# Nanobody changes against a bacterial zinc finger CHC2-type domain-containing protein

Target, the zinc finger CHC2-type domain-containing protein: MRKYSGGGYPVEKFNRSNLQSPATYFKEQGLKLTGGGKWKTALCPFHDDHNPSLRVRLDTGGFKCMACGVRGGDVLAFHMQRYDLGFIAAAKQLGAWRVT

Starting nanobody, numbered sequentially rather than by an antibody scheme: EVQLVESGGGLVQAGGSLRLFCAASGFTVSNYEMAWLRQAPGKRREWVAYIDDDGDTDYADSVRDRFTISRDNAKNTVSLQMNSLKPEDTAIYFCAADEAISPGYYTPGRGGWHWGQGTQVTVSS

Folding the sequences together gives this model.
Amino acid sequence: MRKYSGGGYPVEKFNRSNLQSPATYFKEQGLKLTGGGKWKTALCPFHDDHNPSLRVRLDTGGFKCMACGVRGGDVLAFHMQRYDLGFIAAAKQLGAWRVT
Amino acid sequence: EVQLVESGGGLVQAGGSLRLFCAASGFTVSNYEMAWLRQAPGKRREWVAYIDDDGDTDYADSVRDRFTISRDNAKNTVSLQMNSLKPEDTAIYFCAADEAISPGYYTPGRGGWHWGQGTQVTVSS
Repeated sequence: MRKYSGGGYPVEKFNRSNLQSPATYFKEQGLKLTGGGKWKTALCPFHDDHNPSLRVRLDTGGFKCMACGVRGGDVLAFHMQRYDLGFIAAAKQLGAWRVT
Repeated sequence: EVQLVESGGGLVQAGGSLRLFCAASGFTVSNYEMAWLRQAPGKRREWVAYIDDDGDTDYADSVRDRFTISRDNAKNTVSLQMNSLKPEDTAIYFCAADEAISPGYYTPGRGGWHWGQGTQVTVSS
């Protein structure tokens, strides 16, 4: 498991509070979430999924696919992995990187 | 080394009950996400039950209200209570574990669950 804010980047420019809520973010990603509990279920966008296998939690944005094994702890990690982006590029796209 | 050993499988009549156990070593179950999966002959492996590191549970619709996953932190075990068993529940049942993932972390590429060897459950009609 890898921490995405390590490796020499100036993390003080990262503002986590600017990230969208997980509910809003996953809706914008086109996920159709089902389930009434802490963990919601959707078709996984990371592989050709015919049975819902992606689990997400809306309090943190954590996700795990039970079929293909993709996983992360928040929406930034999801964005990095879905679009093959580095930390800074993903943070900028999500409006969480200060450019002053 | 992470190891998972399932036990408690066997032959049971339809409508009966069975309790499976998973003994974990090499990690603390309360720091992991734990699951039961099953695989029937000629079918894909499917999710049955899940318990996260906070103790929250979830179940596949096919077993909801019949199966209960629980964790014993003192014994470092996870169990699956299976009630009202049906012939369709016949499968090899696997215990699985994966590290809980905190905000600010991810796994590059595809990580995998740790699996046990499985235990056979056979439900006769």

All structures and binding outcomes here are computed predictions, not measurements.

## P108->S

Q: Does P108->S gain or lose affinity relative to the starting design, the first reference?

A: It loses predicted affinity. In the binder's CDR3 loop, P108 rests against target R2. With serine, no reliable binding position emerges, perhaps because this spot suits a nonpolar side chain.

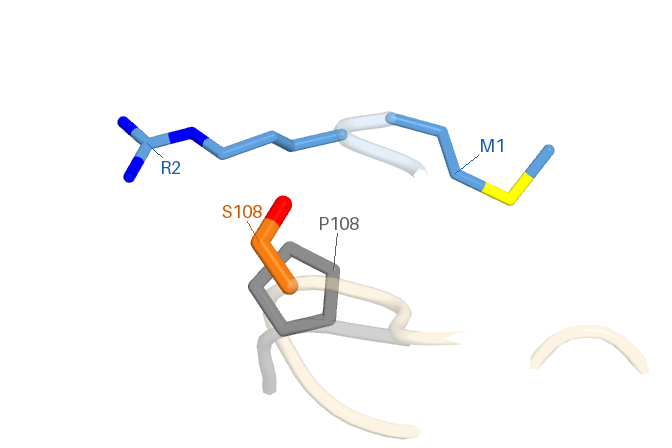
P108->S beside target M1 and R2, with the old side chain gray, the new one orange and target residues blue. Here and below, any dashes link polar atoms that lie close in one sampled model; the text goes by what most predictions agree on, which may be fewer bonds.

## Y50->D/Y106->M/R110->Y

Q: Which binds more strongly, Y50->D/Y106->M/R110->Y or the reference?

A: The reference, by a wide predicted margin. Its CDR2 Y50 contacts target W39 and R55. In CDR3, Y106 meets target R2, Y4, M80 and Q81, and R110 meets target C68 and V70. The variant cannot be placed reliably, and no single change can be blamed.

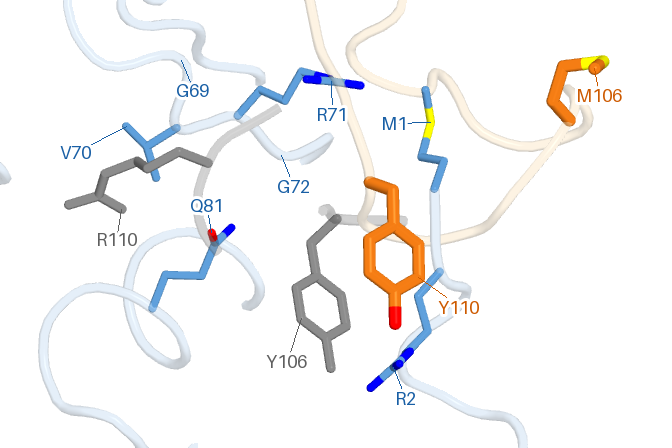
Y106->M/R110->Y overlaid on the reference pose, near target R2, V70, R71 and Q81.

## D56->Y/G104->I/T107->I

Q: Is D56->Y/G104->I/T107->I affinity-enhancing, affinity-reducing or affinity-neutral?

A: Strongly affinity-reducing in the prediction, with no dependable pose. Tyrosine cannot keep the salt bridge from CDR2 D56 to target K38. In CDR3, isoleucines may disturb the hydrogen bonds from G104 to target Y4 and D74, and from T107 to target R71.

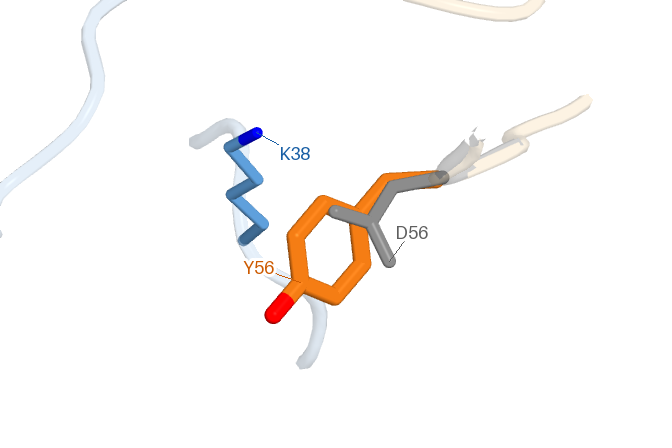
D56->Y overlaid on the reference pose, beside target K38.

## I101->E

Q: Does I101->E gain or lose affinity?

A: It loses a great deal of predicted affinity, and its placement becomes uncertain. CDR3 I101 lies against target M1, R71, G72 and G73. Burying a charge there probably costs more than the nearby arginine can repay.

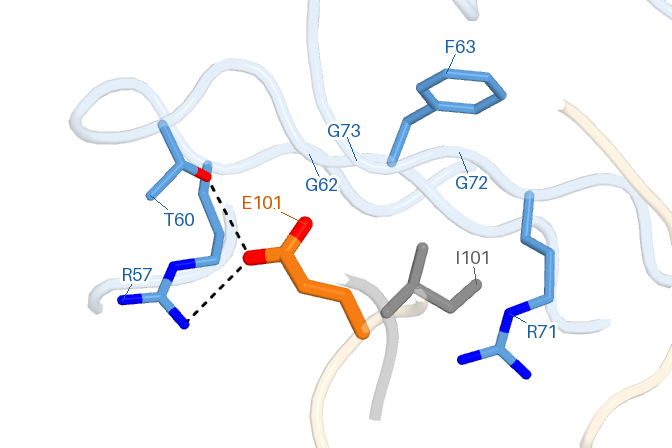
I101->E among target F63, R71, G72 and G73.

## Y106->D

Q: How does Y106->D rank against the reference?

A: The reference is predicted to bind more strongly. Binder Y106 nestles against target R2, Y4, M80 and Q81, whereas the variant has no trustworthy pose. A short, charged side chain likely suits this partly hydrophobic patch poorly.

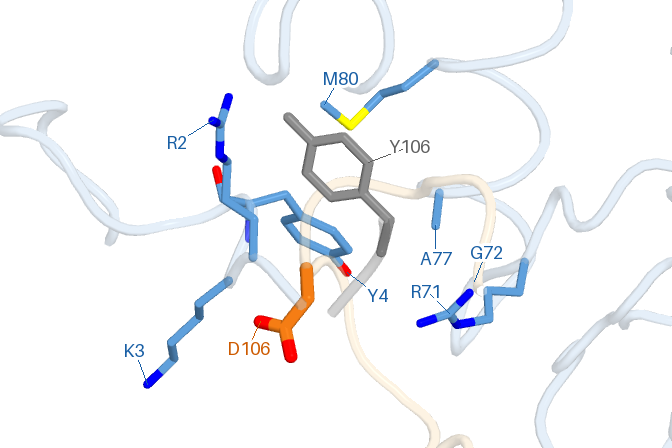
Y106->D overlaid on the reference pose, near target R2, Y4, A77 and M80.

## G104->N/P108->E/G111->E

Q: Does G104->N/P108->E/G111->E enhance, reduce or preserve affinity?

A: It sharply reduces predicted affinity, leaving the binding position unresolved. In the reference CDR3, G104 bonds through its backbone to target Y4 and D74, P108 meets target R2, and G111 grazes target C68, G69 and R71. Crowding at 104 is plausible, but the added charges could also contribute.

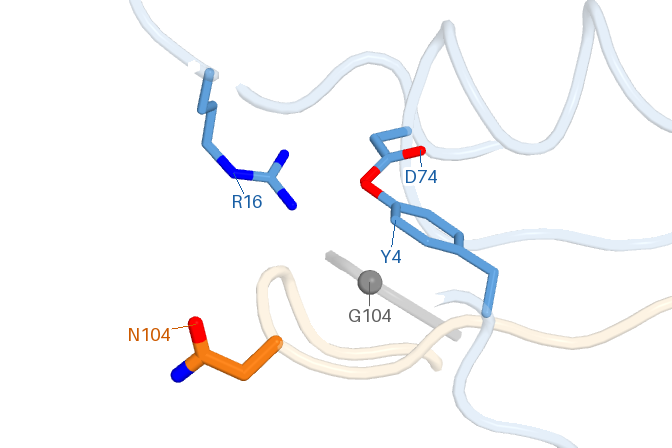
G104->N overlaid on the reference pose, near target Y4, R16 and D74.

## E33->D/Y106->V/T107->S

Q: Is affinity gained or lost with E33->D/Y106->V/T107->S?

A: Predicted affinity is gained, and this variant becomes the reference. CDR1 D33 keeps the salt bridge to target K64. Binder V106 retains the backbone bond to target R2 and exchanges target M80 for A77. Binder S107 still hydrogen-bonds to target R71, though no longer backbone to backbone, and reaches target M1.

Elsewhere, binder W47 and D58 gain contact with target R55, and binder Y50 with target M66. Smaller side chains may let the nanobody settle better, but their effects cannot be separated.

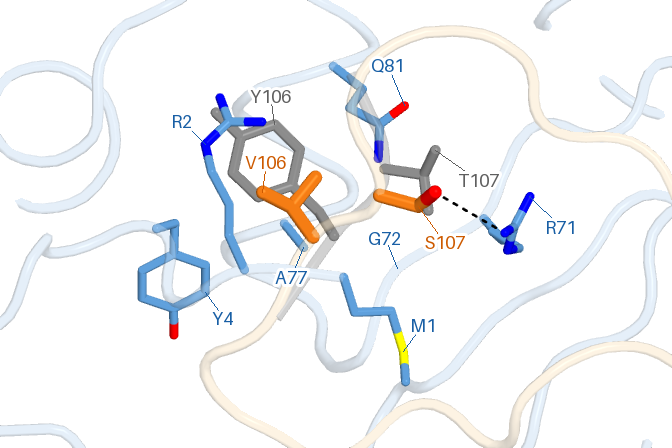
Y106->V/T107->S with target M1, R2, Y4, R71 and A77.

## D56->W/P103->D/G104->V

Q: Which is the stronger binder, D56->W/P103->D/G104->V or the reference?

A: The reference is predicted to be far stronger, and the variant finds no convincing pose. It removes the charge paired with target K38, the CDR3 proline against target T60 and the glycine beside target Y4 and D74. Any of these losses could matter.

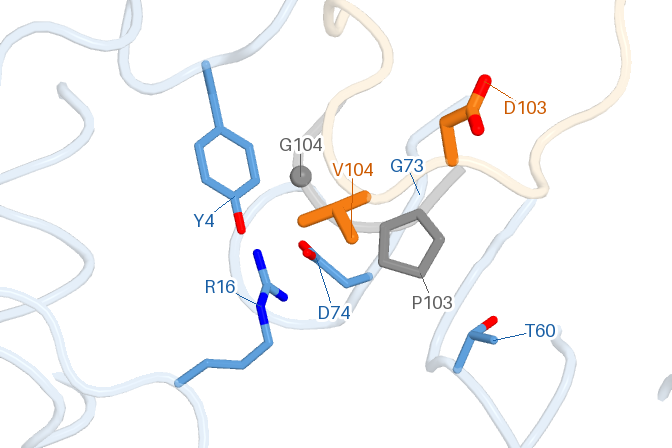
P103->D/G104->V overlaid on the reference pose, near target Y4, T60 and D74.

## D52->E/I101->F/S102->Y

Q: How would you categorise the effect of D52->E/I101->F/S102->Y on affinity?

A: Strongly affinity-reducing, as modelled. CDR2 D52 forms a salt bridge with target K38 and a hydrogen bond with target W39. Binder I101 fits against target M1, K64 and R71 to G73, while binder S102 skims target G73. Every replacement is larger, so crowding may explain why no reliable pose remains.

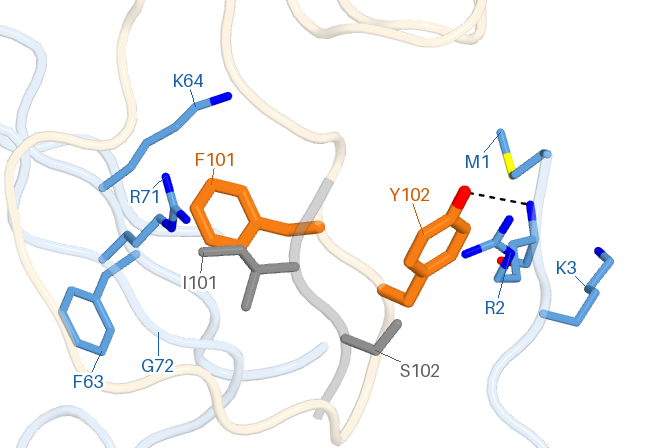
I101->F/S102->Y near target M1, K64, R71 and G72.

## D54->Q/G111->V

Q: Does D54->Q/G111->V gain or lose affinity against the reference?

A: It is predicted to lose affinity. CDR2 D54 pairs with target K38, while neutral glutamine makes no lasting contact. Binder V111 leans on target R71 where glycine makes a backbone hydrogen bond. New contacts between binder Y105 and target R71 apparently do not compensate.

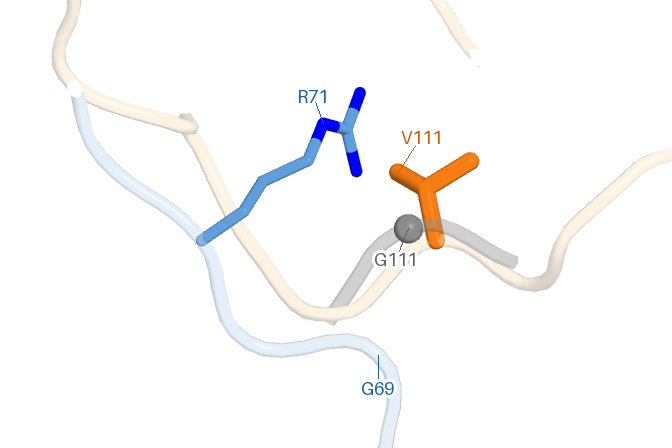
G111->V beside target G69 and R71.

## V29->I/D54->E

Q: Which binds more strongly, V29->I/D54->E or the reference?

A: The variant is predicted to be stronger and becomes the reference. Binder E54 keeps the salt bridge to target K38 and adds one to target R57, plausibly through its longer reach. CDR1 position 29 has no consistent target contact before or after, though an indirect contribution is possible.

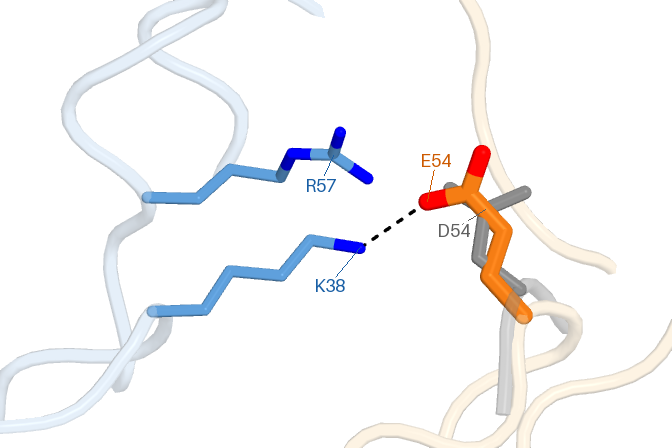
D54->E with target K38 and R57.

## E54->D/S107->T

Q: Is E54->D/S107->T affinity-enhancing, affinity-reducing or affinity-neutral?

A: Affinity-reducing in the prediction. The shorter binder D54 lets go of target R57, and binder T107 touches target M1 and R71 without serine's hydrogen bond to the latter. Either reversal could account for the decline.

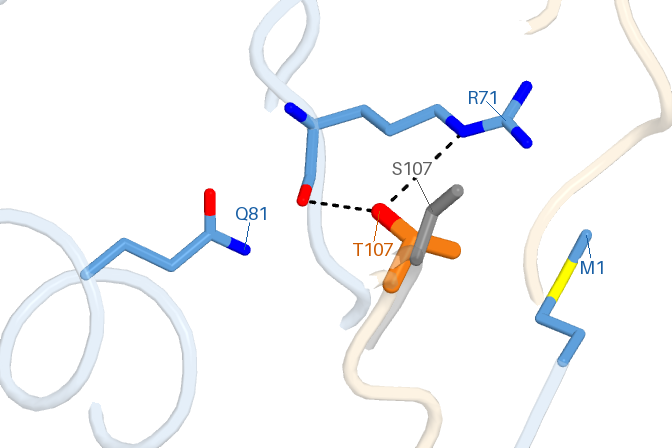
S107->T near target M1, R71 and Q81.

## P108->L/R110->E

Q: Does P108->L/R110->E bring a gain or a loss of affinity?

A: Neither is predicted, so the reference stays. Binder L108 meets target R2 more fully than proline does. Binder E110 only brushes target R71, giving up arginine's contacts with target F46, C68 and V70. The effects may cancel, or both may be small.

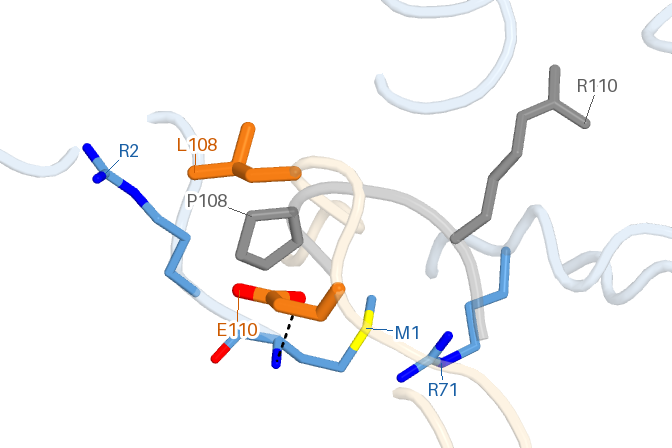
P108->L/R110->E near target M1, R2 and R71, with the reference overlaid on the variant's pose.

## E54->D/V106->Y/S107->P

Q: How does E54->D/V106->Y/S107->P rank against the reference?

A: The reference has stronger predicted binding. Binder D54 again lacks the bridge to target R57, and P107 loses serine's hydrogen bond to target R71. Binder Y106 leaves valine's site at target R2, Y4 and A77 for target R71 and G73, while binder P108 moves onto target A77 and M80. This suggests an unfavorable shift of CDR3.

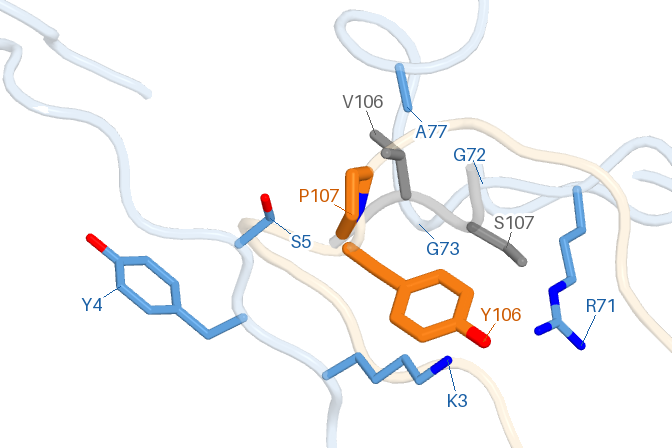
V106->Y/S107->P near target Y4, R71, G73 and A77.

## I101->V/S102->P/V106->Y

Q: Does I101->V/S102->P/V106->Y enhance, reduce or preserve affinity?

A: It reduces computed affinity. Binder V101 keeps target R71 and G72 but loses M1, K64 and G73. Binder Y106 contacts target Y4 and M80 without the backbone bond to target R2, and position 102 stays at the margin of the interface. A looser CDR3 fit is a likely cause.

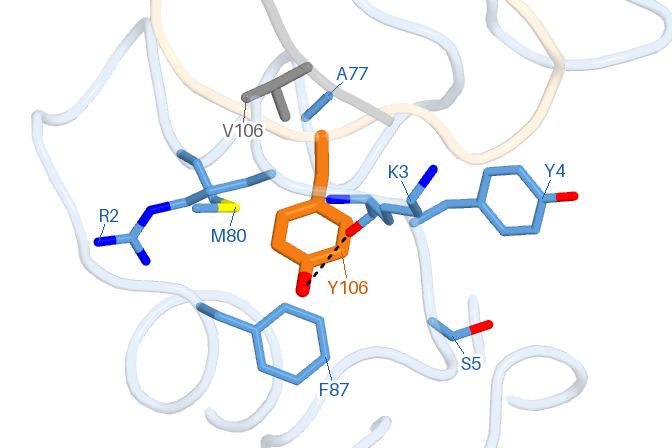
V106->Y among target R2, Y4, A77 and M80.

## D33->W/Y50->F/G112->W

Q: Is affinity gained or lost with D33->W/Y50->F/G112->W?

A: Predicted affinity is gained, making this the reference. Binder W33 trades a salt bridge to target K64 for packing against target W39 and K64. Binder F50 keeps target W39 and M66 but leaves R55. CDR3 W112 covers target K64 and M66, where glycine offers no side chain, as binder W113 releases that methionine.

Together, the rings probably suit a surface of tryptophan, methionine and lysine's nonpolar stem, though no change can be credited alone.

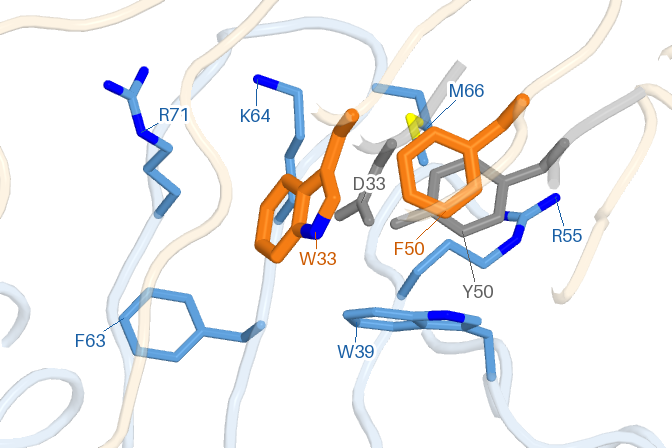
D33->W/Y50->F with target W39, R55, K64 and M66.

## D58->S

Q: Which binds more strongly, D58->S or the reference?

A: The variant has stronger predicted binding and becomes the reference. CDR2 S58 replaces a salt bridge to target R55 with a hydrogen bond, and the backbone of binder Y59 gains a bond to the same arginine. The smaller residue may allow a geometry that outweighs the lost charge pairing.

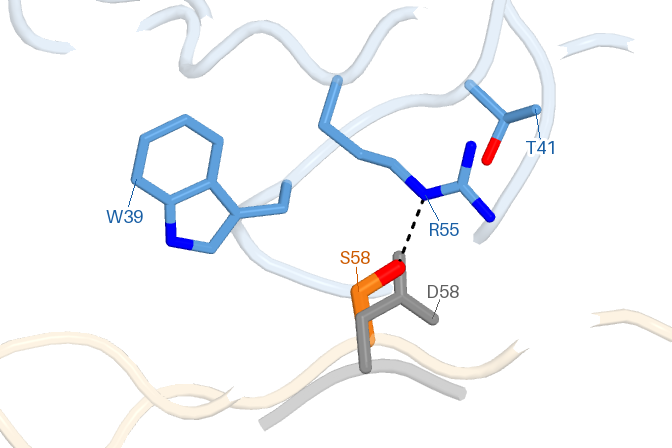
D58->S near target W39, T41 and R55.

## I101->V/V106->I/S107->D

Q: How would you categorise the effect of I101->V/V106->I/S107->D on affinity?

A: Affinity-reducing, as modelled. Binder V101 keeps the same partners, and I106 exchanges target A77 for M80. Binder D107 leaves target R71 for a salt bridge with target R2, while binder Y105 loses contact with that arginine and its backbone bond to target G73. The new charge pair may draw the loop out of position.

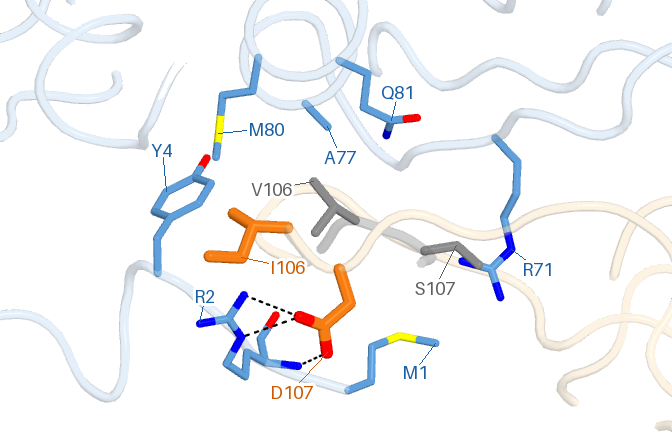
V106->I/S107->D with target R2, Y4, R71, A77 and M80.

## What this target wants from a binder

The best design is the D58->S variant, which carries V29->I/E33->W/Y50->F/D54->E/D58->S/Y106->V/T107->S/G112->W relative to the start. Its predicted binding is far stronger than the starting design's, and its interface is modelled with confidence.

Final sequence: EVQLVESGGGLVQAGGSLRLFCAASGFTISNYWMAWLRQAPGKRREWVAFIDDEGDTSYADSVRDRFTISRDNAKNTVSLQMNSLKPEDTAIYFCAADEAISPGYVSPGRGWWHWGQGTQVTVSS

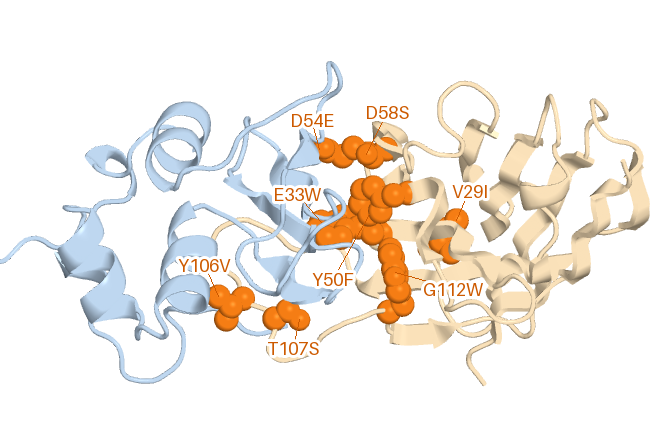
The final complex, with the target pale blue, the binder pale orange and side chains that differ from the start as orange spheres.

The predictions favor a CDR3 fitted closely to target M1 to Y4 and R71 to D74, with backbone hydrogen bonds from binder positions 104 to 106. They prefer hydrophobic isoleucine at 101, glycine at 104, compact valine at 106, small polar serine at 107 and a nonpolar residue at 108. Binder D98, never varied, pairs with target K64 and R71.

Around target W39, K64 and M66, they favor aromatic residues at binder positions 33, 50 and 112, alongside framework W47. Target K38 and R57 suit acidic partners, with binder E54 reaching both and D56 the lysine, while target R55 is better served by serine than aspartate at binder position 58.

The predictions argue most directly against acids at binder positions 101 and 106 and serine at 108. Replacing binder G104 or putting aromatics at 56 also looks risky, although that evidence, like much of the rest, comes from combined changes.